# Mutations at the interface between a nanobody and Elongator complex protein 6

## The starting design

The target is Elongator complex protein 6 from Ascaridoidea, possibly a single domain of it, and the binder is a 117-residue nanobody (VHH). All structures and effects described here are computed, and none rests on a binding measurement.

Target sequence: MLVEVSNVLGSFPYDVISLQSEGASSPCFLLLHFIADAINRNAILVLVTSSRSERAYRILASKAMVRLTDNIRFVSLGELFTDELDTADDTSFLNRLHEAILSKIDNQSDEAFVMFDNLSLLCDVMRDPSSLVTFLRQLQISVHAKEIHPKLILTLQSTCDVSTLVLHKSDFVLKTKPIGSGFAKDVTGQLTIIPQANQETASTTILHYHLGDRSVHIFPPGLARPNL

Starting nanobody sequence: QVQLVESGGGLVQSGDSLRLSCTASGRTFLIGALGWYRQAPGKRRELVADILSNGITYYADSVKGRFTISRDNTKDTVYLQMNSLKPEDTAVYYCNAILEDDFAEYWGKGTQVTVSS

Computed backbone of the complex, before any changes:
């Protein structure tokens, strides 16, 4: 189900990837790719969720023929935000989130993925969204202190004050946008892969994708329609 | 619209077994998972067991090895077999359905399970 996604994205050397979408919620096939990659690497992946529950991810993974293992661990922002004390102070909330994430990372793996679905919602609830940049760096430092290599996968669905800075610090930006209504028979959307300044030898790639019920097809723009 | 009806709750003693059932009706072809939640007094509602439309199951750590979720393939009914019950299992048990396309959730009214020591 995700083979074509893996063929396109490959094993990029990265520490930080940003996923940016336009219009409707981004297609989750990219998040499922990184989940599958973490499983294939036998790495821990901590998924920080807000709009999609753990159950939603289990359903989506099942449809993509990905069986979630115990390496895939969840931190729910909704559960962290259930107490009004948690929103009184950005530092206190971010410290609780930091501790919740680190509690899910043990020393049995030399890599850990931290994936945010999504960072833009977190940015919207902070009183000072710039504290998120400091938080993300502190998270990387804390995971490194465990002798574990951190990788961050950051989803950005809306522009907040720090989105430009977050995108700039990424190794790659993966952009999606719908083509037409996003429900055309032949093409669902466009995927653009944008290397950032520290990836000087790579070039921007523009692709189209089609999301079937149990399939993802990725192909160059303007190519003759694949049989659907 | 999905409707869920639970049955099988009751009062049992520690070490006993109990079987809950949940029957779904309405637009059941959209259901991505059917499962059981429980809520003890003063606690948050927690997932106990879940079964996806393709038969994959998930369990909370506290019930692994003691509880089994299963589905009747010819009906929209799921069962929770609860063995080796403990007083900590005392709660209202809720059936829950989540739709596969928009993840909308539907809840049953709940059934009380009480485990005396």
């Amino acid at each position: 189900m995700l083979v074509e996604v893996s063929n396109v994205l490959g094993s990029f050397p990265y520490d930080v990837i940003s996923l940016q979408s336009e219009g409707a919620s981004s297609p989750c096939f990219l998040l499922l790719h990184f989940i599958a990659d973490a499983i294939n690497r036998n790495a821990i992946l901590v998924l920080v969720t807000s709009s999609r529950s753990e159950r939603a991810y289990r359903i989506l993974a099942s449809k993509a023929m990905v069986r979630l293992t115990d390496n895939i661990r969840f931190v729910s922002l909704g559960e962290l935000f259930t107490d009004e004390l948690d929103t009184a102070d950005d530092t206190s909330f971010l410290n609780r989130l930091h501790e919740a994430i680190l509690s899910k990372i043990d020393n049995q793996s030399d890599e850990a993925f931290v994936m945010f679905d999504n960072l833009s919602l977190l940015c919207d609830v902070m009183r000072d969204p710039s504290s998120l940049v400091t938080f993300l760096r502190q998270l990387q430092i804390s995971v490194h202190a465990k002798e574990i290599h951190p990788k961050l996968i950051l989803t950005l669905q809306s522009t907040c004050d720090v989105s430009t800075l977050v995108l700039h610090k990424s190794d790659f930006v993966l952009k999606t946008k719908p083509i037409g209504s996003g429900f055309a028979k032949d093409v669902t959307g466009q995927l653009t892969i944008i290397p950032q300044a520290n990836q000087e030898t790579a070039s921007t790639t523009i692709l189209h994708y089609h999301l079937g019920d149990r399939s993802v097809h990725i192909f160059p723009p303007g190519l003759a329609r694949p049989n659907l | 619209q999905v409707q869920l009806v639970e049955s099988g709750g009751g009062l049992v003693q520690s070490g006993d077994s109990l079987r809950l059932s949940c029957t779904a009706s309405g637009r059941t072809f959209l259901i991505g998972a059917l499962g059981w939640y429980r809520q003890a007094p003063g606690k948050r509602r927690e997932l106990v067991a879940d079964i996806l439309s393709n038969g994959i199951t998930y369990y909370a750590d506290s019930v692994k090895g003691r509880f089994t979720i299963s589905r009747d393939n010819t009906k929209d009914t799921v069962y929770l077999q609860m063995n080796s019950l403990k007083p900590e299992d005392t709660a209202v048990y809720y059936c829950n359905a989540i739709l596969e396309d928009d993840f909308a959730e539907y809840w049953g009214k709940g059934t009380q399970v009480t485990v005396s020591s």

Residues are numbered sequentially along each chain, not by an antibody scheme. The nanobody sits against a helical stretch of the target that presents both arginines and nonpolar side chains. Target R55 forms salt bridges with binder D50 and E105 and hydrogen bonds with binder Y37 and N96. D50 also pairs with target R58, against which binder L52 and Y58 rest.

Target I59 is surrounded by binder A33, L52, I98 and F103, and F103 also covers target A56 and L60. Farther along the helix, binder N54 hydrogen-bonds to target S62. Each variant is compared with its parent sequence, the best design up to that point.

## Binder positions around target R55 and R58

The predicted effect of Y58D, in CDR2, is strongly detrimental to affinity. The parent's tyrosine lies against target R58, whereas the variant cannot be placed on the target with confidence. Aspartate complements arginine in charge, but it is short and costly to strip of water, so it probably cannot replace a broad ring.

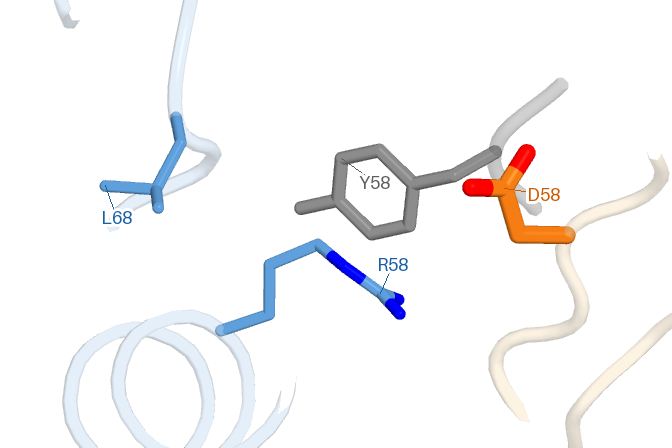
Binder mutation Y58D near target R58 and L68, with the old side chain in gray, the new one in orange and target residues in blue. Throughout, dashed lines are the polar contacts of just the one model drawn; the description keeps to bonds found in a majority of the models.

Were the binder to take on Y58D together with N96D in CDR3, the expected result would be a large loss of binding. In the parent, N96 hydrogen-bonds to target R55 and Y58 contacts target R58; the variant has no reliable binding geometry. Y58D is already damaging alone, so the effect of N96D remains unknown.

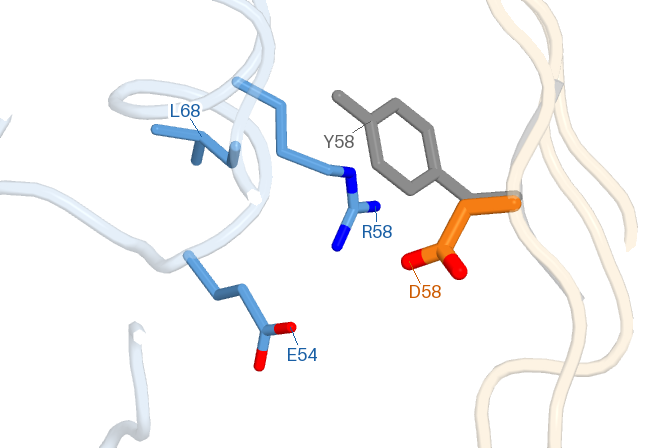
Y58D in the double variant, overlaid on the parent's pose, with target E54, R58 and L68.

## The nonpolar surface around target I59

With L52I in place in CDR2, predicted binding is far weaker than for the parent sequence. L52 touches target R58 and I59, and the isoleucine variant yields no dependable model of the complex. The two side chains have the same size, which suggests that shape matters: isoleucine branches next to the backbone and may fit this surface less well.

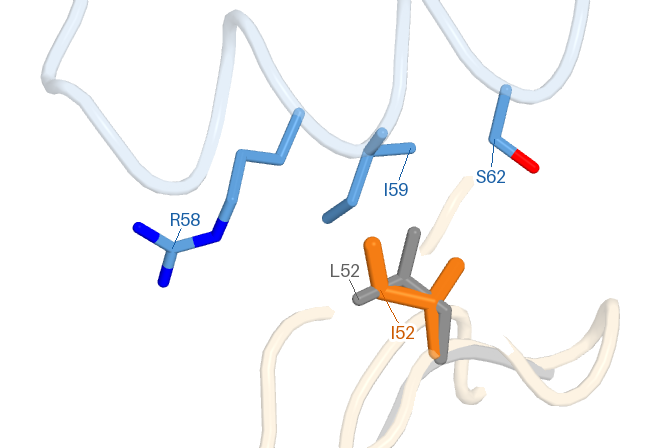
L52I overlaid on the parent's pose, with target R58, I59 and S62.

For F103W in CDR3, computed affinity shows a steep decline from the parent. F103 covers target A56, I59 and L60, but with tryptophan the binder's position becomes uncertain. The larger indole, with its polar NH, may be a poor match for this nonpolar patch.

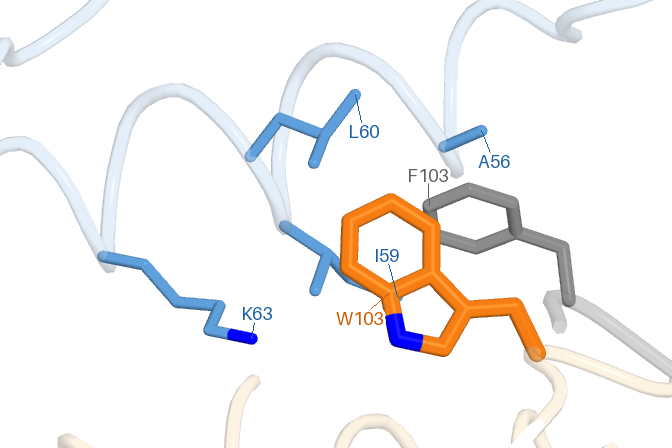
F103W overlaid on the parent's pose, with target A56, I59, L60 and K63.

The expected effect of I98F, also in CDR3, is negligible. Phenylalanine keeps the isoleucine's contacts with target R55 and I59 and adds target A56, while binder N54 gains a hydrogen bond to the backbone of target S62. The site appears to accommodate a ring without benefiting from it, and the starting design remains the parent.

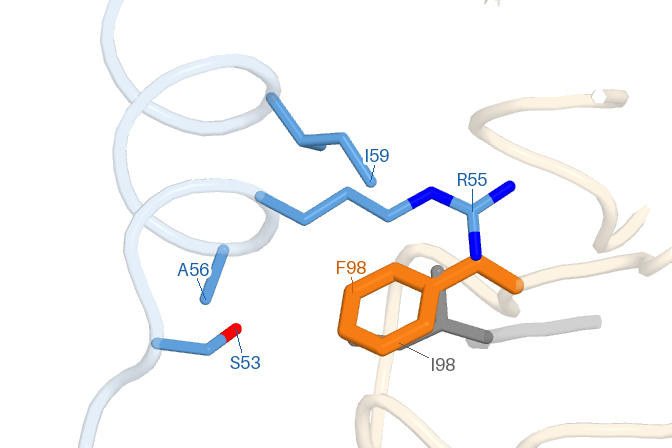
I98F with target S53, R55, A56 and I59.

Were the binder to adopt L52F, the predicted result would be a large improvement in binding. Like leucine, phenylalanine contacts target R58 and I59, and it also reaches target S62. Binder N54 settles against target S62 and M65 and hydrogen-bonds to the S62 backbone, although binder A33 loses contact with target I59.

A flat ring extending away from the backbone plausibly covers the helix more fully than either leucine or isoleucine. L52F is carried forward into the parent sequence.

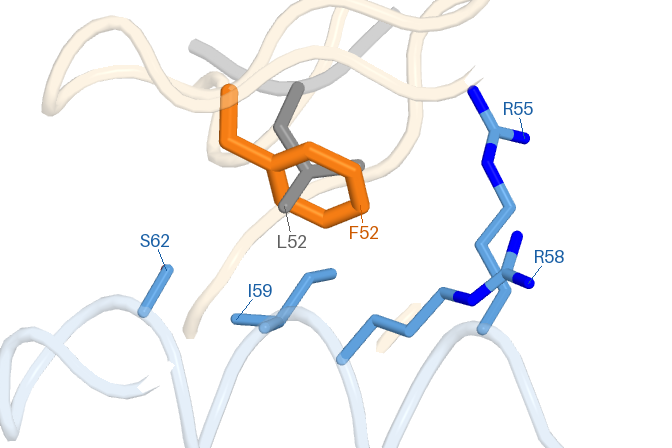
L52F with target R55, R58, I59 and S62.

## CDR2 and CDR3 along the target helix

With Y58Q in place, modelled binding is much weaker than for the new parent. Y58 now lies against target R58 and R67 and hydrogen-bonds to the backbone of target L68, while the glutamine variant has no trustworthy placement. Since a neutral amide fares poorly, as aspartate does, the likely common cause is loss of the tyrosine's ring and reach.

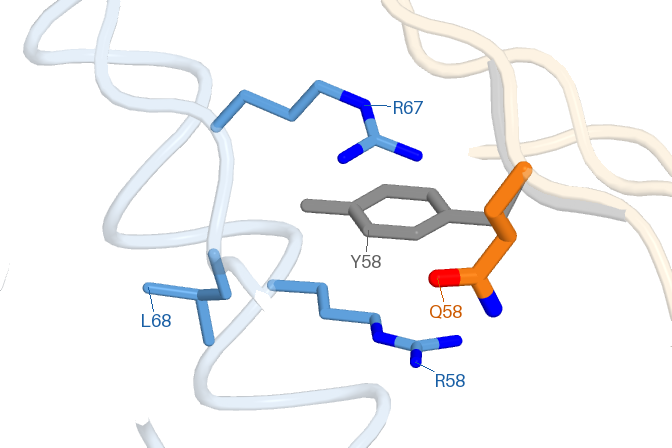
Y58Q overlaid on the parent's pose, with target R58, R67 and L68.

For F103Y, predicted affinity falls far below that of the parent. Tyrosine touches the same target residues as phenylalanine, A56, I59 and L60. Binder E100 also ceases to lie near the like-charged target D213, which should help if anything, so the contacts do not explain the decline. Taken with F103W, the result suggests little tolerance for added bulk or polarity on this ring.

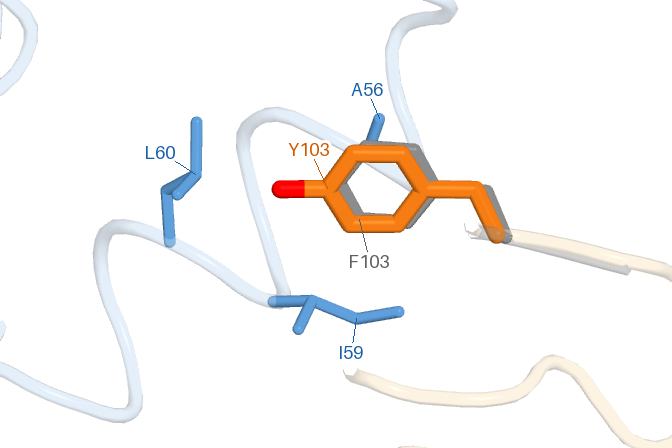
F103Y with target A56, I59 and L60.

The computed effect of I98M on affinity is beneficial. Methionine retains the contacts with target R55 and I59 and extends to target A56. Binder A33 regains target I59 and the backbone of binder N96 forms a hydrogen bond to target R55, while binder E100 no longer rests against target K63.

Phenylalanine also reaches target A56, without benefit in the earlier parent, so that contact alone is unlikely to account for the gain. A flexible, unbranched side chain may let its neighbors fit better. I98M joins L52F in the parent sequence.

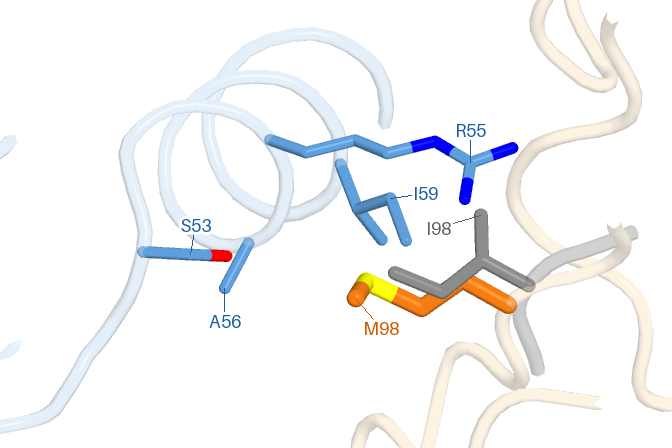
I98M with target S53, R55, A56 and I59.

## CDR2 and the target loops

Were the binder to acquire both S53E and T57Y, binding would be expected to improve. At binder position 53, a hydrogen bond to target R214 becomes a salt bridge, and binder E100 gives up its own salt bridge with that arginine. Binder position 57 keeps its backbone hydrogen bond to target R67, an interaction that needs no particular side chain.

Nearby, binder F52 gains contact with target R55 and binder I56 with target M65 and V66, while binder N54 loses its packing against target S62. The new charge pair and closer loop contact may both contribute, but neither mutation is tested alone. Both are carried forward.

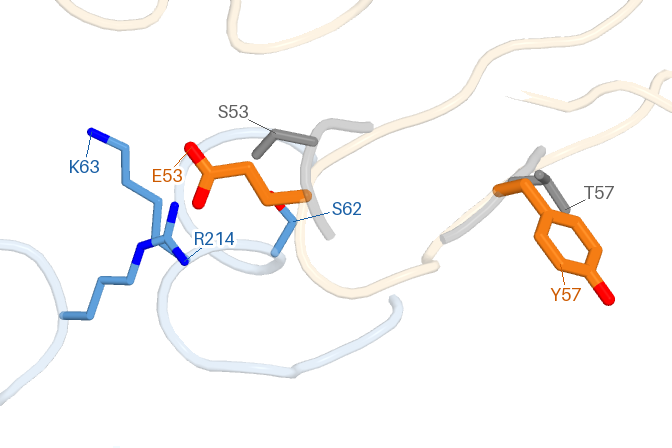
S53E and T57Y with target S62, K63 and R214.

## Positions in and around the central contact

With L34I in CDR1 and E105Y in CDR3, predicted binding is far weaker than for the parent sequence. Binder L34 and E105 only graze target R55 in this parent, yet the variant has no well-defined bound position. Such slight contacts do not explain the loss. An altered loop shape or the removal of negative charge near an arginine-rich surface could be responsible.

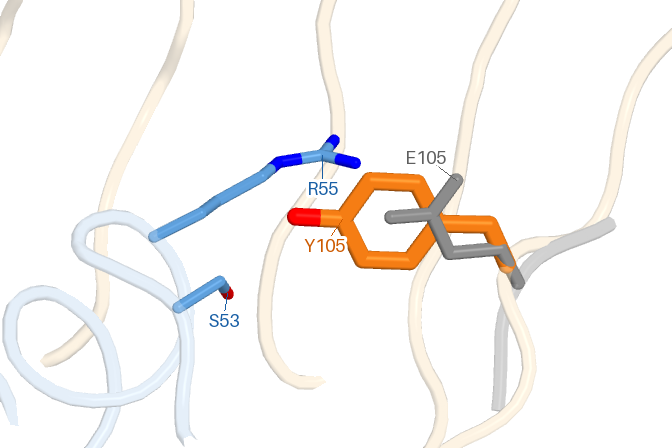
E105Y in the variant that also carries L34I, overlaid on the parent's pose, with target S53 and R55.

For I56Y in CDR2 combined with E105Y, modelled affinity drops sharply from the parent. Binder I56 nestles among target S62, M65, V66 and R67, where tyrosine may be too bulky, and E105 lies at the fringe of target R55. The variant's placement is again uncertain. E105Y is common to both double variants and is therefore suspect, but neither isolates it.

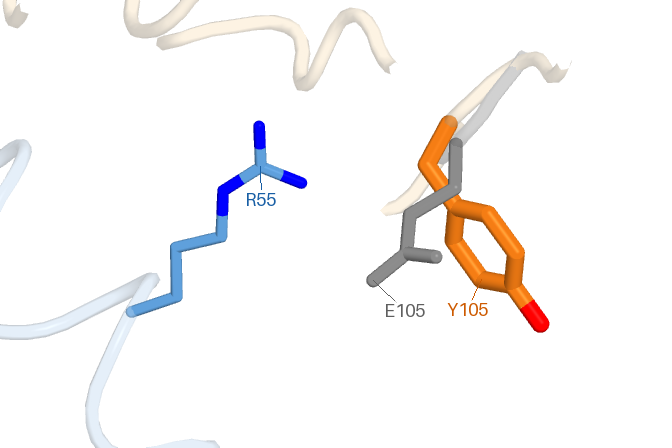
E105Y in the variant that also carries I56Y, overlaid on the parent's pose, with target R55.

The predicted effect of F52R is severely detrimental. Binder F52 spans target R55, R58, I59 and S62, and no credible complex emerges with arginine in its place. The mutation removes a nonpolar ring and would bring positive charge close to the target's arginines, which are likely to repel it.

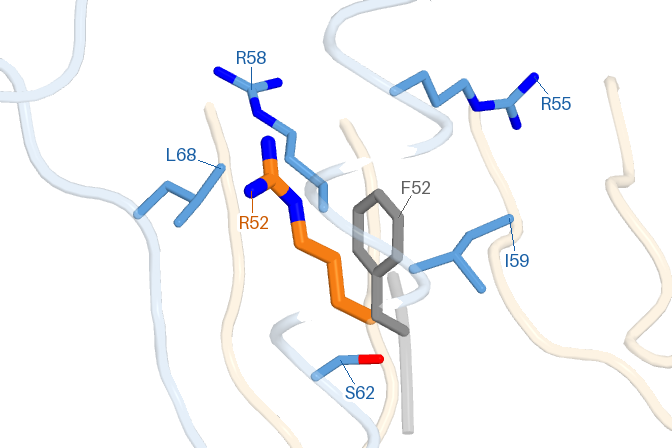
Binder mutation F52R overlaid on the parent's pose, with target R55, R58, I59, S62 and L68.

Were the binder to take on D50F in CDR2, the computed result would be a loss of binding. Binder D50 forms a salt bridge with target R55, whereas F50 touches target L121 in a different binding orientation. This suggests that the charge pair helps hold the nanobody on the helix. The parent sequence is retained.

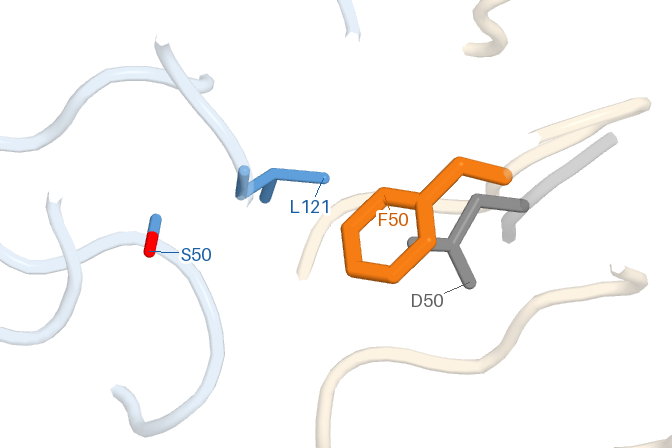
D50F with target S50 and L121, with the parent binder overlaid on the variant's pose.

## What the predictions favor at this target

The best design carries L52F, S53E, T57Y and I98M. It is predicted to bind far better than the starting design, and its interface is modelled with confidence.

Final nanobody sequence: QVQLVESGGGLVQSGDSLRLSCTASGRTFLIGALGWYRQAPGKRRELVADIFENGIYYYADSVKGRFTISRDNTKDTVYLQMNSLKPEDTAVYYCNAMLEDDFAEYWGKGTQVTVSS

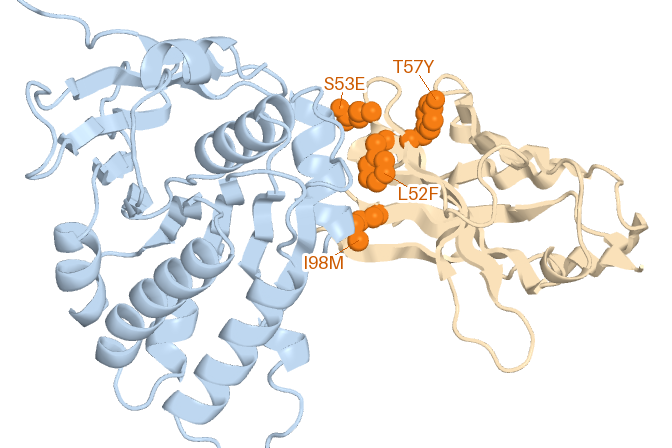
The final complex, with the target in pale blue, the binder in pale orange and side chains that differ from the start as orange spheres.

The predictions favor nonpolar cover over target A56, I59 and L60, supplied by phenylalanine at binder positions 52 and 103 and a flexible methionine at 98. Around this center, they favor acidic partners for the target's basic residues: binder D50 for target R55, E100 for target K63, and E53, tested only alongside Y57, for target R214.

Binder Y58 provides a ring against target R58 and R67 and a hydrogen bond to the backbone of target L68. The favored design also keeps binder Y37 and N96 at target R55, N54 at target S62, and the compact nonpolar I56 against the target loop from M65 to R67.

The predictions disfavor branching next to the backbone or positive charge at binder position 52, a larger or more polar ring at 103, aspartate or glutamine at 58, and an aromatic replacement for D50. E105Y is disfavored in combination with either L34I or I56Y.